# Side-chain replacements in a minibinder against archease

The target was a bacterial archease.

Target sequence: MKQFEYLDHTADIIVKGSGDTLAEAFAAVGEGMIALMTHDAPVARAKSKAVAVDAIDRESLLVTFLSQLLLVFEVERFVPGEITVEFSSGTSLTAQLVGELFDRDRHGQGIPVKGVSYHLLEIHDATDGHPCWVQVLLDI

Starting binder sequence: GPTREAKESYHRLRVQALYAAAMRDRLPNGEERFRRAVRKVRRFGRRHPAFRPLVQKLLAPVLQ

The two are predicted to dock like this:
């Protein structure tokens, strides 16, 4: 099951996502970032779109994926309320995004995210008794 | 493998290029900003061979 949480940091915010698979953990941290930007406002399941990203390594793949979600949110004005991730390789993925067009009154009450940082980035595969989890520092 | 600095640089240039491509028709001097962003990504690819496949994949659709 996909899950996320916010961790304390100075002026920036750390988002941690977890799941039974690494794909779920990526999806969870992506949903957490969007929820931060919308103040966890409800998102209708009105439209779908897909993204595909490639990176040089696994850590860069997470950063690239989250940055692509930021572009979808900021440039395309689309709010992905539900995200499903499928890895194509160790350094590439596709994501299905279900959501709706951005509405300032409903979705505009969150915290702007300026970027995604490599600092404090962690990616953890599942271990004995513990799910997969990832964390990322967001510049706000 | 690539250094953290190279990864951060590619990431920044990628975001700039995608943003410039999306805003090409919406911003003052959008075409020049886009061409500048593409030139920076191409230069990065020449200096960093490990990233060349990524640069090629990035630029192919935005140069349509």
């Amino acid at each position: 099951m996909k899950q996320f949480e916010y961790l304390d940091h100075t002026a920036d915010i750390i988002v941690k996502g977890s799941g039974d698979t690494l794909a779920e953990a990526f999806a969870a941290v992506g949903e957490g970032m969007i929820a931060l930007m919308t103040h966890d406002a409800p998102v209708a399941r009105a439209k779908s779109k897909a993204v595909a990203v490639d990176a040089i390594d696994r850590e860069s793949l997470l950063v690239t994926f989250l940055s692509q979600l930021l572009l979808v949110f900021e440039v395309e004005r689309f709010v992905p309320g539900e995200i499903t991730v499928e890895f194509s390789s160790g350094t590439s993925l596709t994501a299905q995004l279900v959501g709706e067009l951005f509405d300032r009154d409903r979705h505009g009450q969150g915290i702007p995210v300026k970027g995604v940082s490599y600092h404090l980035l962690e990616i953890h595969d599942a271990t004995d008794g513990h799910p997969c989890w990832v964390q990322v520092l967001l510049d706000i | 493998g690539p250094t953290r600095e190279a990864k951060e640089s590619y990431h920044r240039l990628r975001v700039q290029a995608l943003y410039a491509a999306a805003m090409r028709d919406r911003l003052p001097n959008g075409e020049e900003r886009f061409r500048r962003a593409v030139r920076k990504v191409r230069r990065f690819g020449r200096r960093h061979p490990a990233f060349r496949p990524l640069v090629q994949k990035l630029l192919a659709p935005v140069l349509q």

Every structure and every effect on binding described here was predicted by computation, not measured.

## K7->A, V15->F, L18->F and A50->I

In the starting binder, the first reference, K7 of helix 1 lay against target I56 and Y118 and formed a salt bridge with target D57. Binder L18 rested on target L71, while V15 and A50 only grazed target S67 and I56, respectively. For this mutant, the predicted strength of binding shrank. No reliable pose emerged, and the reference stood. The lost salt bridge and the added bulk were both plausible causes.

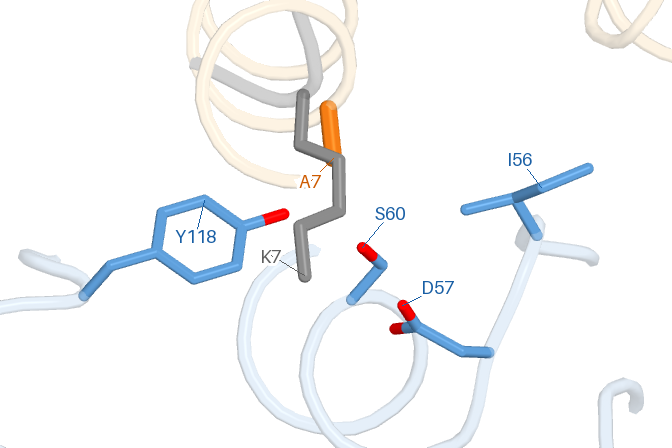
K7->A near target I56, D57, S60 and Y118, with the old side chain gray, the new one orange and target residues blue. In every panel, a dashed line is a polar contact in that particular model; some don't hold up in repeat predictions, and the text doesn't count them.

## P2->V, K7->S, Y19->W and A50->G

Binder P2, in the opening loop, touched target I56, and binder Y19 touched target V75; K7 and A50 sat as before. With these replacements, the computed verdict was severe impairment. The mutant could not be placed with confidence and was dropped. Serine could not reproduce lysine's reach or charge, though any of the other replacements might have contributed.

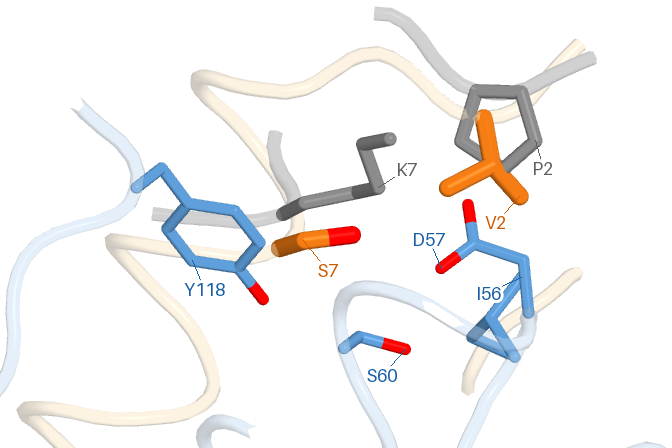
K7->S and P2->V near target I56, D57, S60 and Y118.

## K7->Y, E8->V, H11->V and R14->M

Along with K7, these residues lined one face of binder helix 1. E8 lay on target Y118, H11 met target V63 and hydrogen-bonded to S67, and R14 met target T64 and hydrogen-bonded to Q68. Relative to the reference, the mutant was predicted to strongly disfavor complex formation. Its pose was uncertain, and it was set aside. The result suggested that a more hydrophobic face was no substitute for matched polar partners.

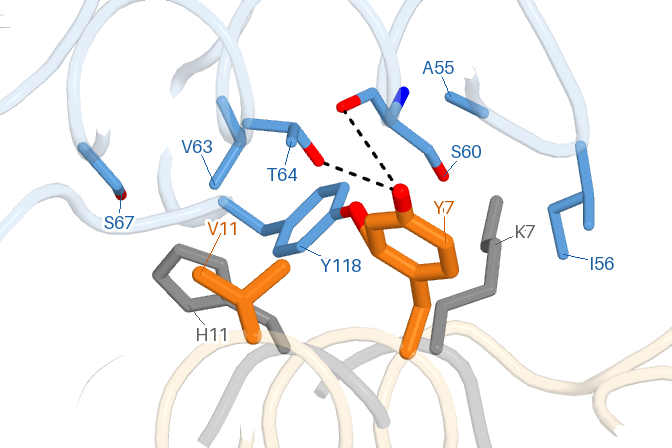
K7->Y and H11->V near target A55, I56, S60, V63, T64, S67 and Y118.

## L54->A

Binder L54, in helix 3, nestled against target D54, A55 and I56. The calculation rated this mutant as likely to bind far more loosely than the reference. No dependable complex was found, and leucine stayed. Alanine suits a helix well, so the probable cause was the loss of nonpolar surface that had covered this stretch of the target.

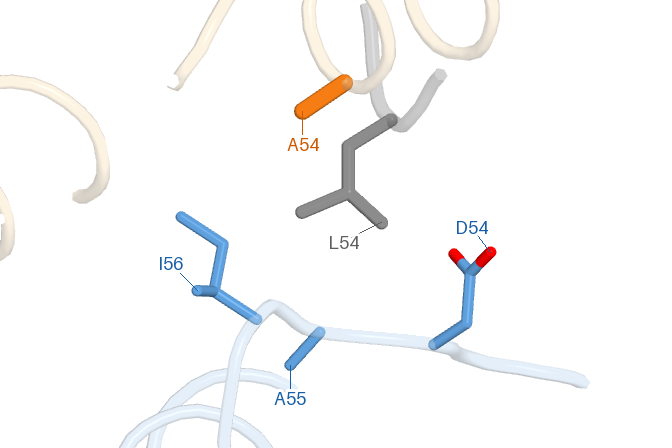
L54->A near target D54, A55 and I56.

## R26->E

Binder R26, late in helix 1, only brushed target V75. Its replacement yielded a binder expected to grip the target much more firmly, and this became the reference. E26 made no lasting contact with the target, so contacts did not explain the gain. One possibility was that reversing a charge eased repulsion within the arginine-rich binder.

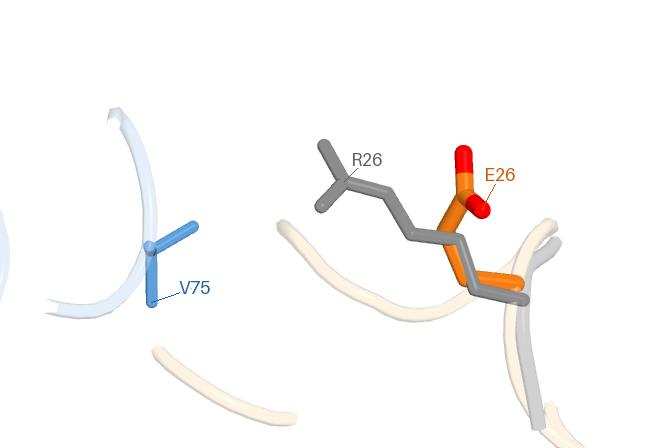
R26->E near target V75.

## A22->Y

Binder A22, also in helix 1, made marginal contact with target V75. For the tyrosine mutant, the modelled strength of binding fell steeply, and alanine was retained. Y22 did lie against V75, so fuller contact brought no benefit. The large ring may have crowded the edge of the interface.

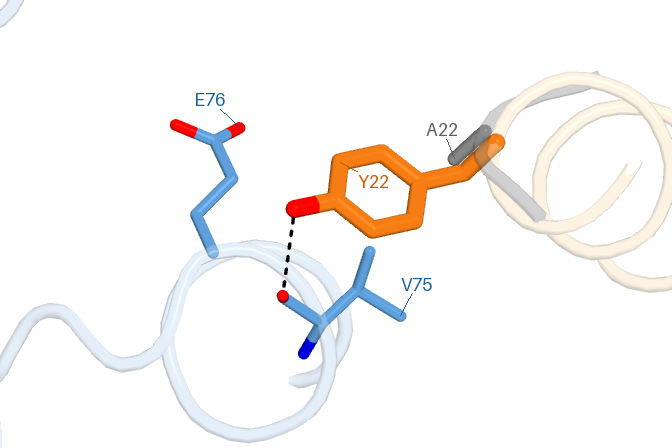
A22->Y near target V75 and E76.

## F51->Y

Binder F51, in helix 3, leaned on target I56. With tyrosine introduced, the predicted verdict was improvement, and the mutant became the reference. Y51 kept the contact with I56 and showed no new hydrogen bond to the target. Its hydroxyl perhaps suited a partly exposed site while the ring preserved the packing.

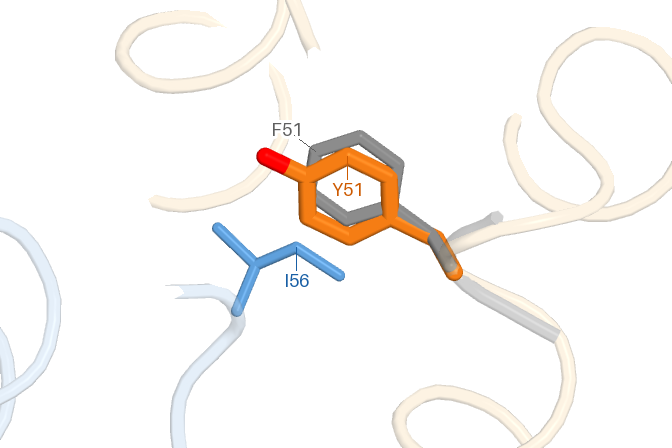
F51->Y near target I56.

## P2->R, R14->L, A50->L and K57->R

Binder P2 and, more faintly, A50 touched target I56. Binder R14 engaged target T64 and Q68, and K57 formed a salt bridge with target D54. In the model, these replacements strongly disfavored complex formation, and none was kept.

R2 lost hold of I56, and L50 still only skimmed it. L14 retained T64 but could not hydrogen-bond to Q68, which binder L18 now touched. R57 preserved the salt bridge. The losses at positions 2 and 14 were thus the likeliest causes, although neither was isolated.

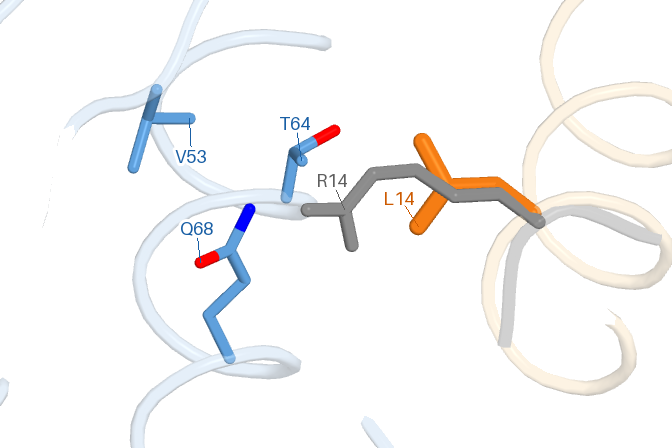
R14->L near target V53, T64 and Q68.

## R4->M, K7->V, L54->K and K57->R

Binder R4 lay on target Y118, and K7 reached target I56, D57 and Y118. Binder L54 covered target D54 through I56, and K57 paired with target D54. This mutant was computed to be a far looser binder than the reference. It had no trustworthy pose and was discarded. Removing the leucine might have sufficed, given L54->A, but the salt bridge from K7 was also forfeited.

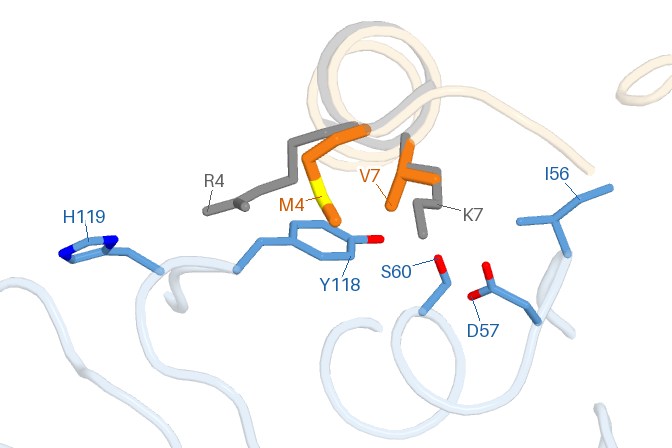
K7->V and R4->M, overlaid on the earlier design's pose, near target I56, D57, S60, Y118 and H119.

## H11->N, F34->L, Q56->D and P61->T

Of these binder residues, only H11 steadily touched the target, at V63 and S67. F34 lay in helix 2, and Q56 and P61 in helix 3. The replacements yielded a binder predicted to grip more firmly, and all were carried into the new reference.

N11 kept both the V63 contact and the hydrogen bond to S67, while the other new residues stayed clear of the target. The gain could have come from the compact amide or from the binder's own fold, since removing a proline can regularize a helix.

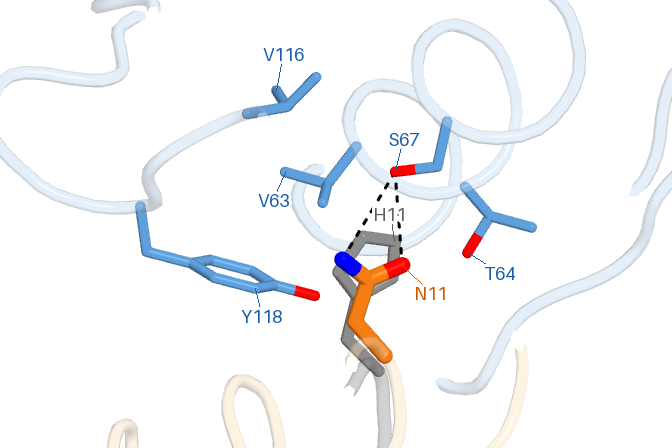
H11->N near target V63, T64, S67, V116 and Y118.

## R4->E, K7->L, E8->D and M23->F

Binder R4, K7 and E8 all lay against target Y118. R4 also met target H119, K7 paired with target D57, and M23 grazed target V75. For this mutant, the expected strength of binding dropped sharply. Its placement was unresolved, and the reference held. Stripping positive charge from a segment facing D57 was a reasonable, but unproven, explanation.

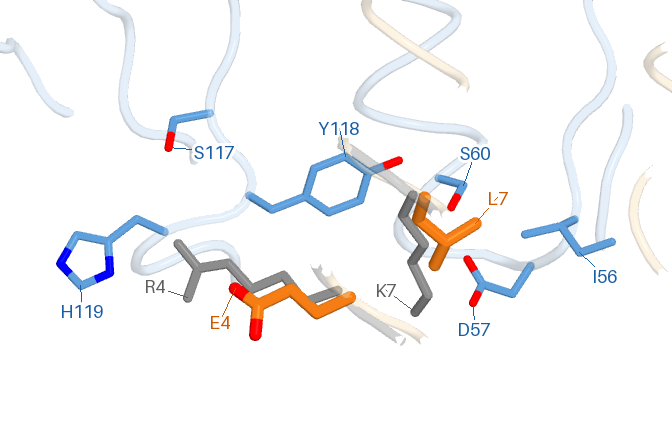
K7->L and R4->E, overlaid on the earlier design's pose, near target I56, D57, S60, S117, Y118 and H119.

## N29->G

Binder N29 sat in a loop with no regular target contact. With glycine introduced, the computed verdict was essentially no change, and the reference kept asparagine. G29 was likewise out of contact. Both residues accommodate turns readily, which probably explained the tolerance.

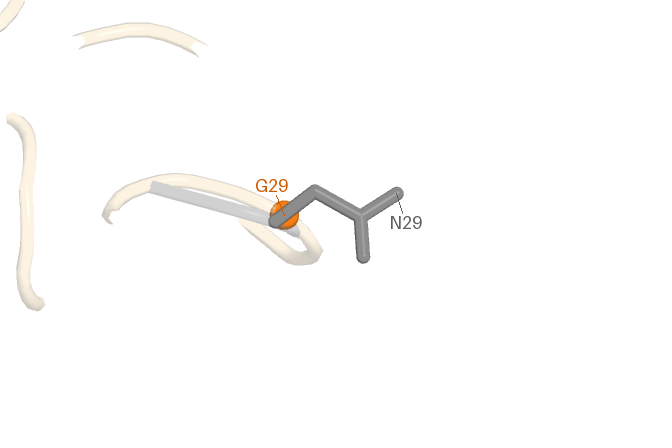
N29->G, with no target residue close enough to be drawn.

## E8->F

Binder E8 rested against target Y118. Relative to the reference, phenylalanine was predicted to disfavor complex formation heavily. No credible pose remained, and the replacement was rejected. Aromatic rings often pair well, but this site apparently could not accommodate a rigid, bulky neighbor for Y118.

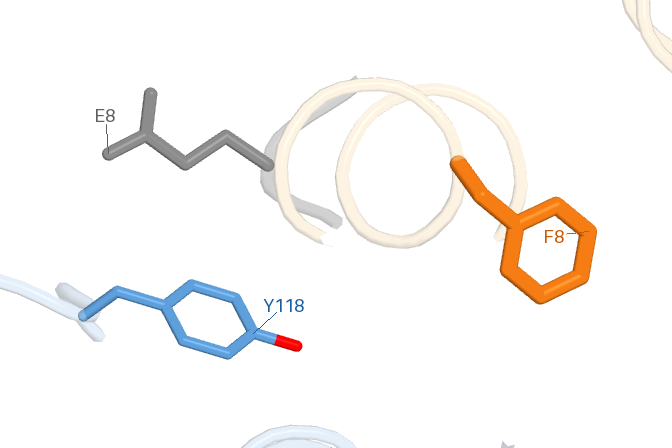
E8->F, overlaid on the earlier design's pose, near target Y118.

## E8->G

Here the same glutamate beside target Y118 lost its side chain altogether. The calculation put binding about on par with the reference, which stayed in place. G8 scarcely reached Y118, but binder R4 gained a salt bridge with target E59 and hydrogen bonds to the backbone of target Y118 and L121. These may have offset the lost packing.

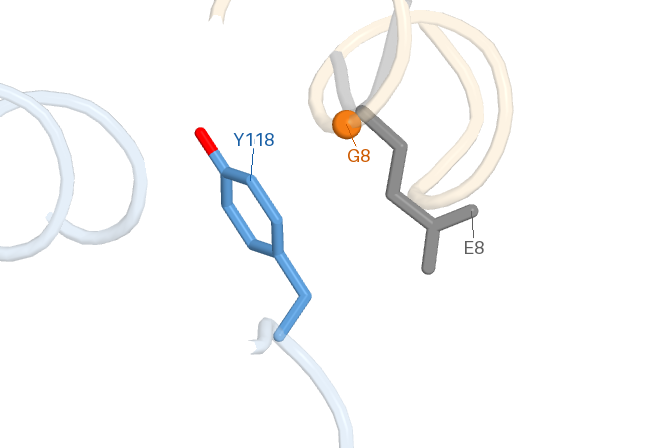
E8->G near target Y118.

## Y10->F

Binder Y10 lay in helix 1 without persistent target contact. Removing its hydroxyl yielded a binder modelled to grip about as firmly as the reference, and the replacement was not adopted. F10 also stayed off the target, so the hydroxyl seemed to matter little to recognition.

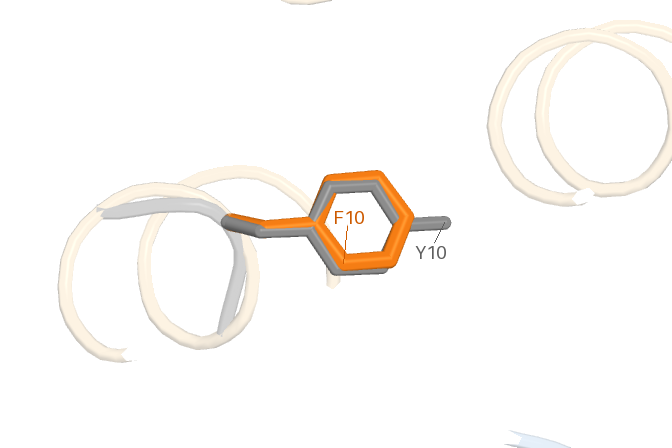
Y10->F, with no target residue close enough to be drawn.

## E8->D, N11->G, Y19->F and A22->D

Binder E8 touched target Y118, and N11 engaged target V63 and S67. Binder Y19 spanned target L71 and V75, and A22 brushed the latter. For this mutant, the predicted strength of binding shrank greatly, and the reference was unchanged.

D8 barely reached Y118, G11 lost its contacts, F19 kept only V75, and D22 set a charge against that nonpolar valine. Since E8->G had been tolerated, weaker packing at position 8 seemed a less likely cause than the lost hydrogen bond or the misplaced charge.

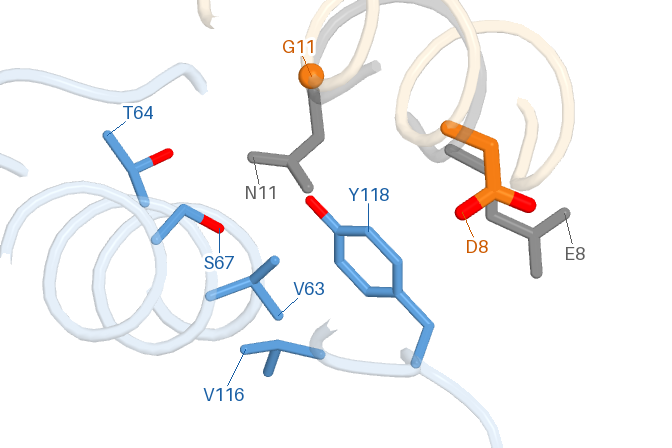
N11->G and E8->D near target V63, T64, S67, V116 and Y118.

## Y19->M

Binder Y19 covered target L71 and V75. With methionine introduced, the predicted verdict was little or no change, and tyrosine remained. M19 reached both residues, suggesting that this patch needed nonpolar coverage more than an aromatic ring.

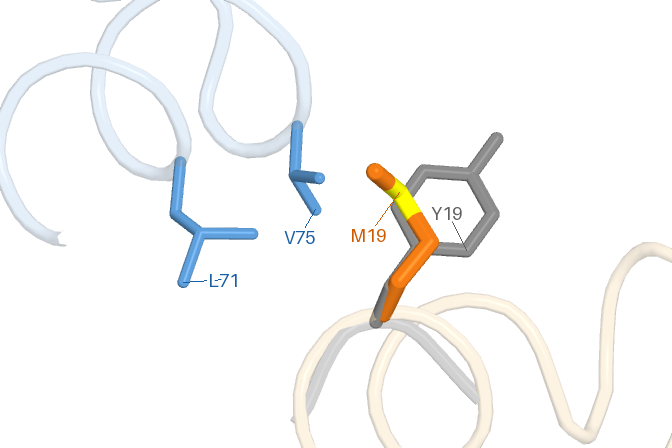
Y19->M near target L71 and V75.

## The final design

The best design carried R26->E, F51->Y, H11->N, F34->L, Q56->D and P61->T. It had a confidently modelled interface and was predicted to bind far better than the starting binder.

Final binder sequence: GPTREAKESYNRLRVQALYAAAMRDELPNGEERLRRAVRKVRRFGRRHPAYRPLVDKLLATVLQ

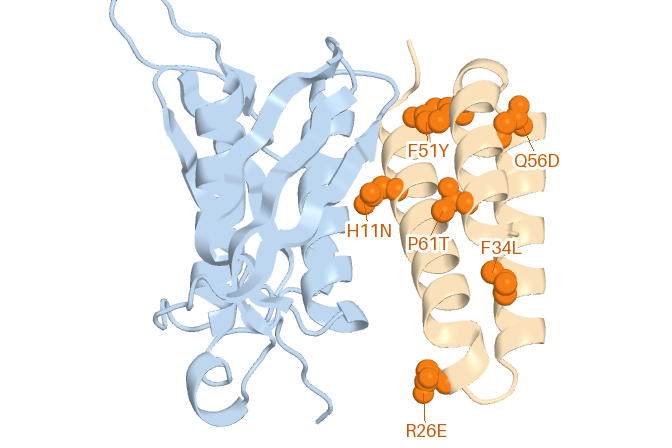
The final complex, with the target pale blue, the binder pale orange and side chains that differ from the start as orange spheres.

## What the predictions favored

The predictions favored nonpolar cover around target I56, supplied by binder P2, Y51 and L54. Leucine at 54 had the most direct support, and tyrosine outperformed phenylalanine at 51. Target L71 and V75 formed another nonpolar patch, served by binder L18 and by tyrosine or methionine at 19.

Polar partners completed the modelled interface. Binder K7 and K57 paired with target D57 and D54, respectively, N11 and R14 hydrogen-bonded to target S67 and Q68, and R4 lay along target Y118 and H119. Every mutant lacking K7, R14 or a polar residue at 11 fared worse, although always in company with other replacements.

The clearest things to avoid were trimming binder L54 and placing an aromatic ring at binder position 8 or 22. Glutamate was strongly preferred to arginine at 26 despite making no steady contact, so the predictions also rewarded attention to positions beyond the contact surface.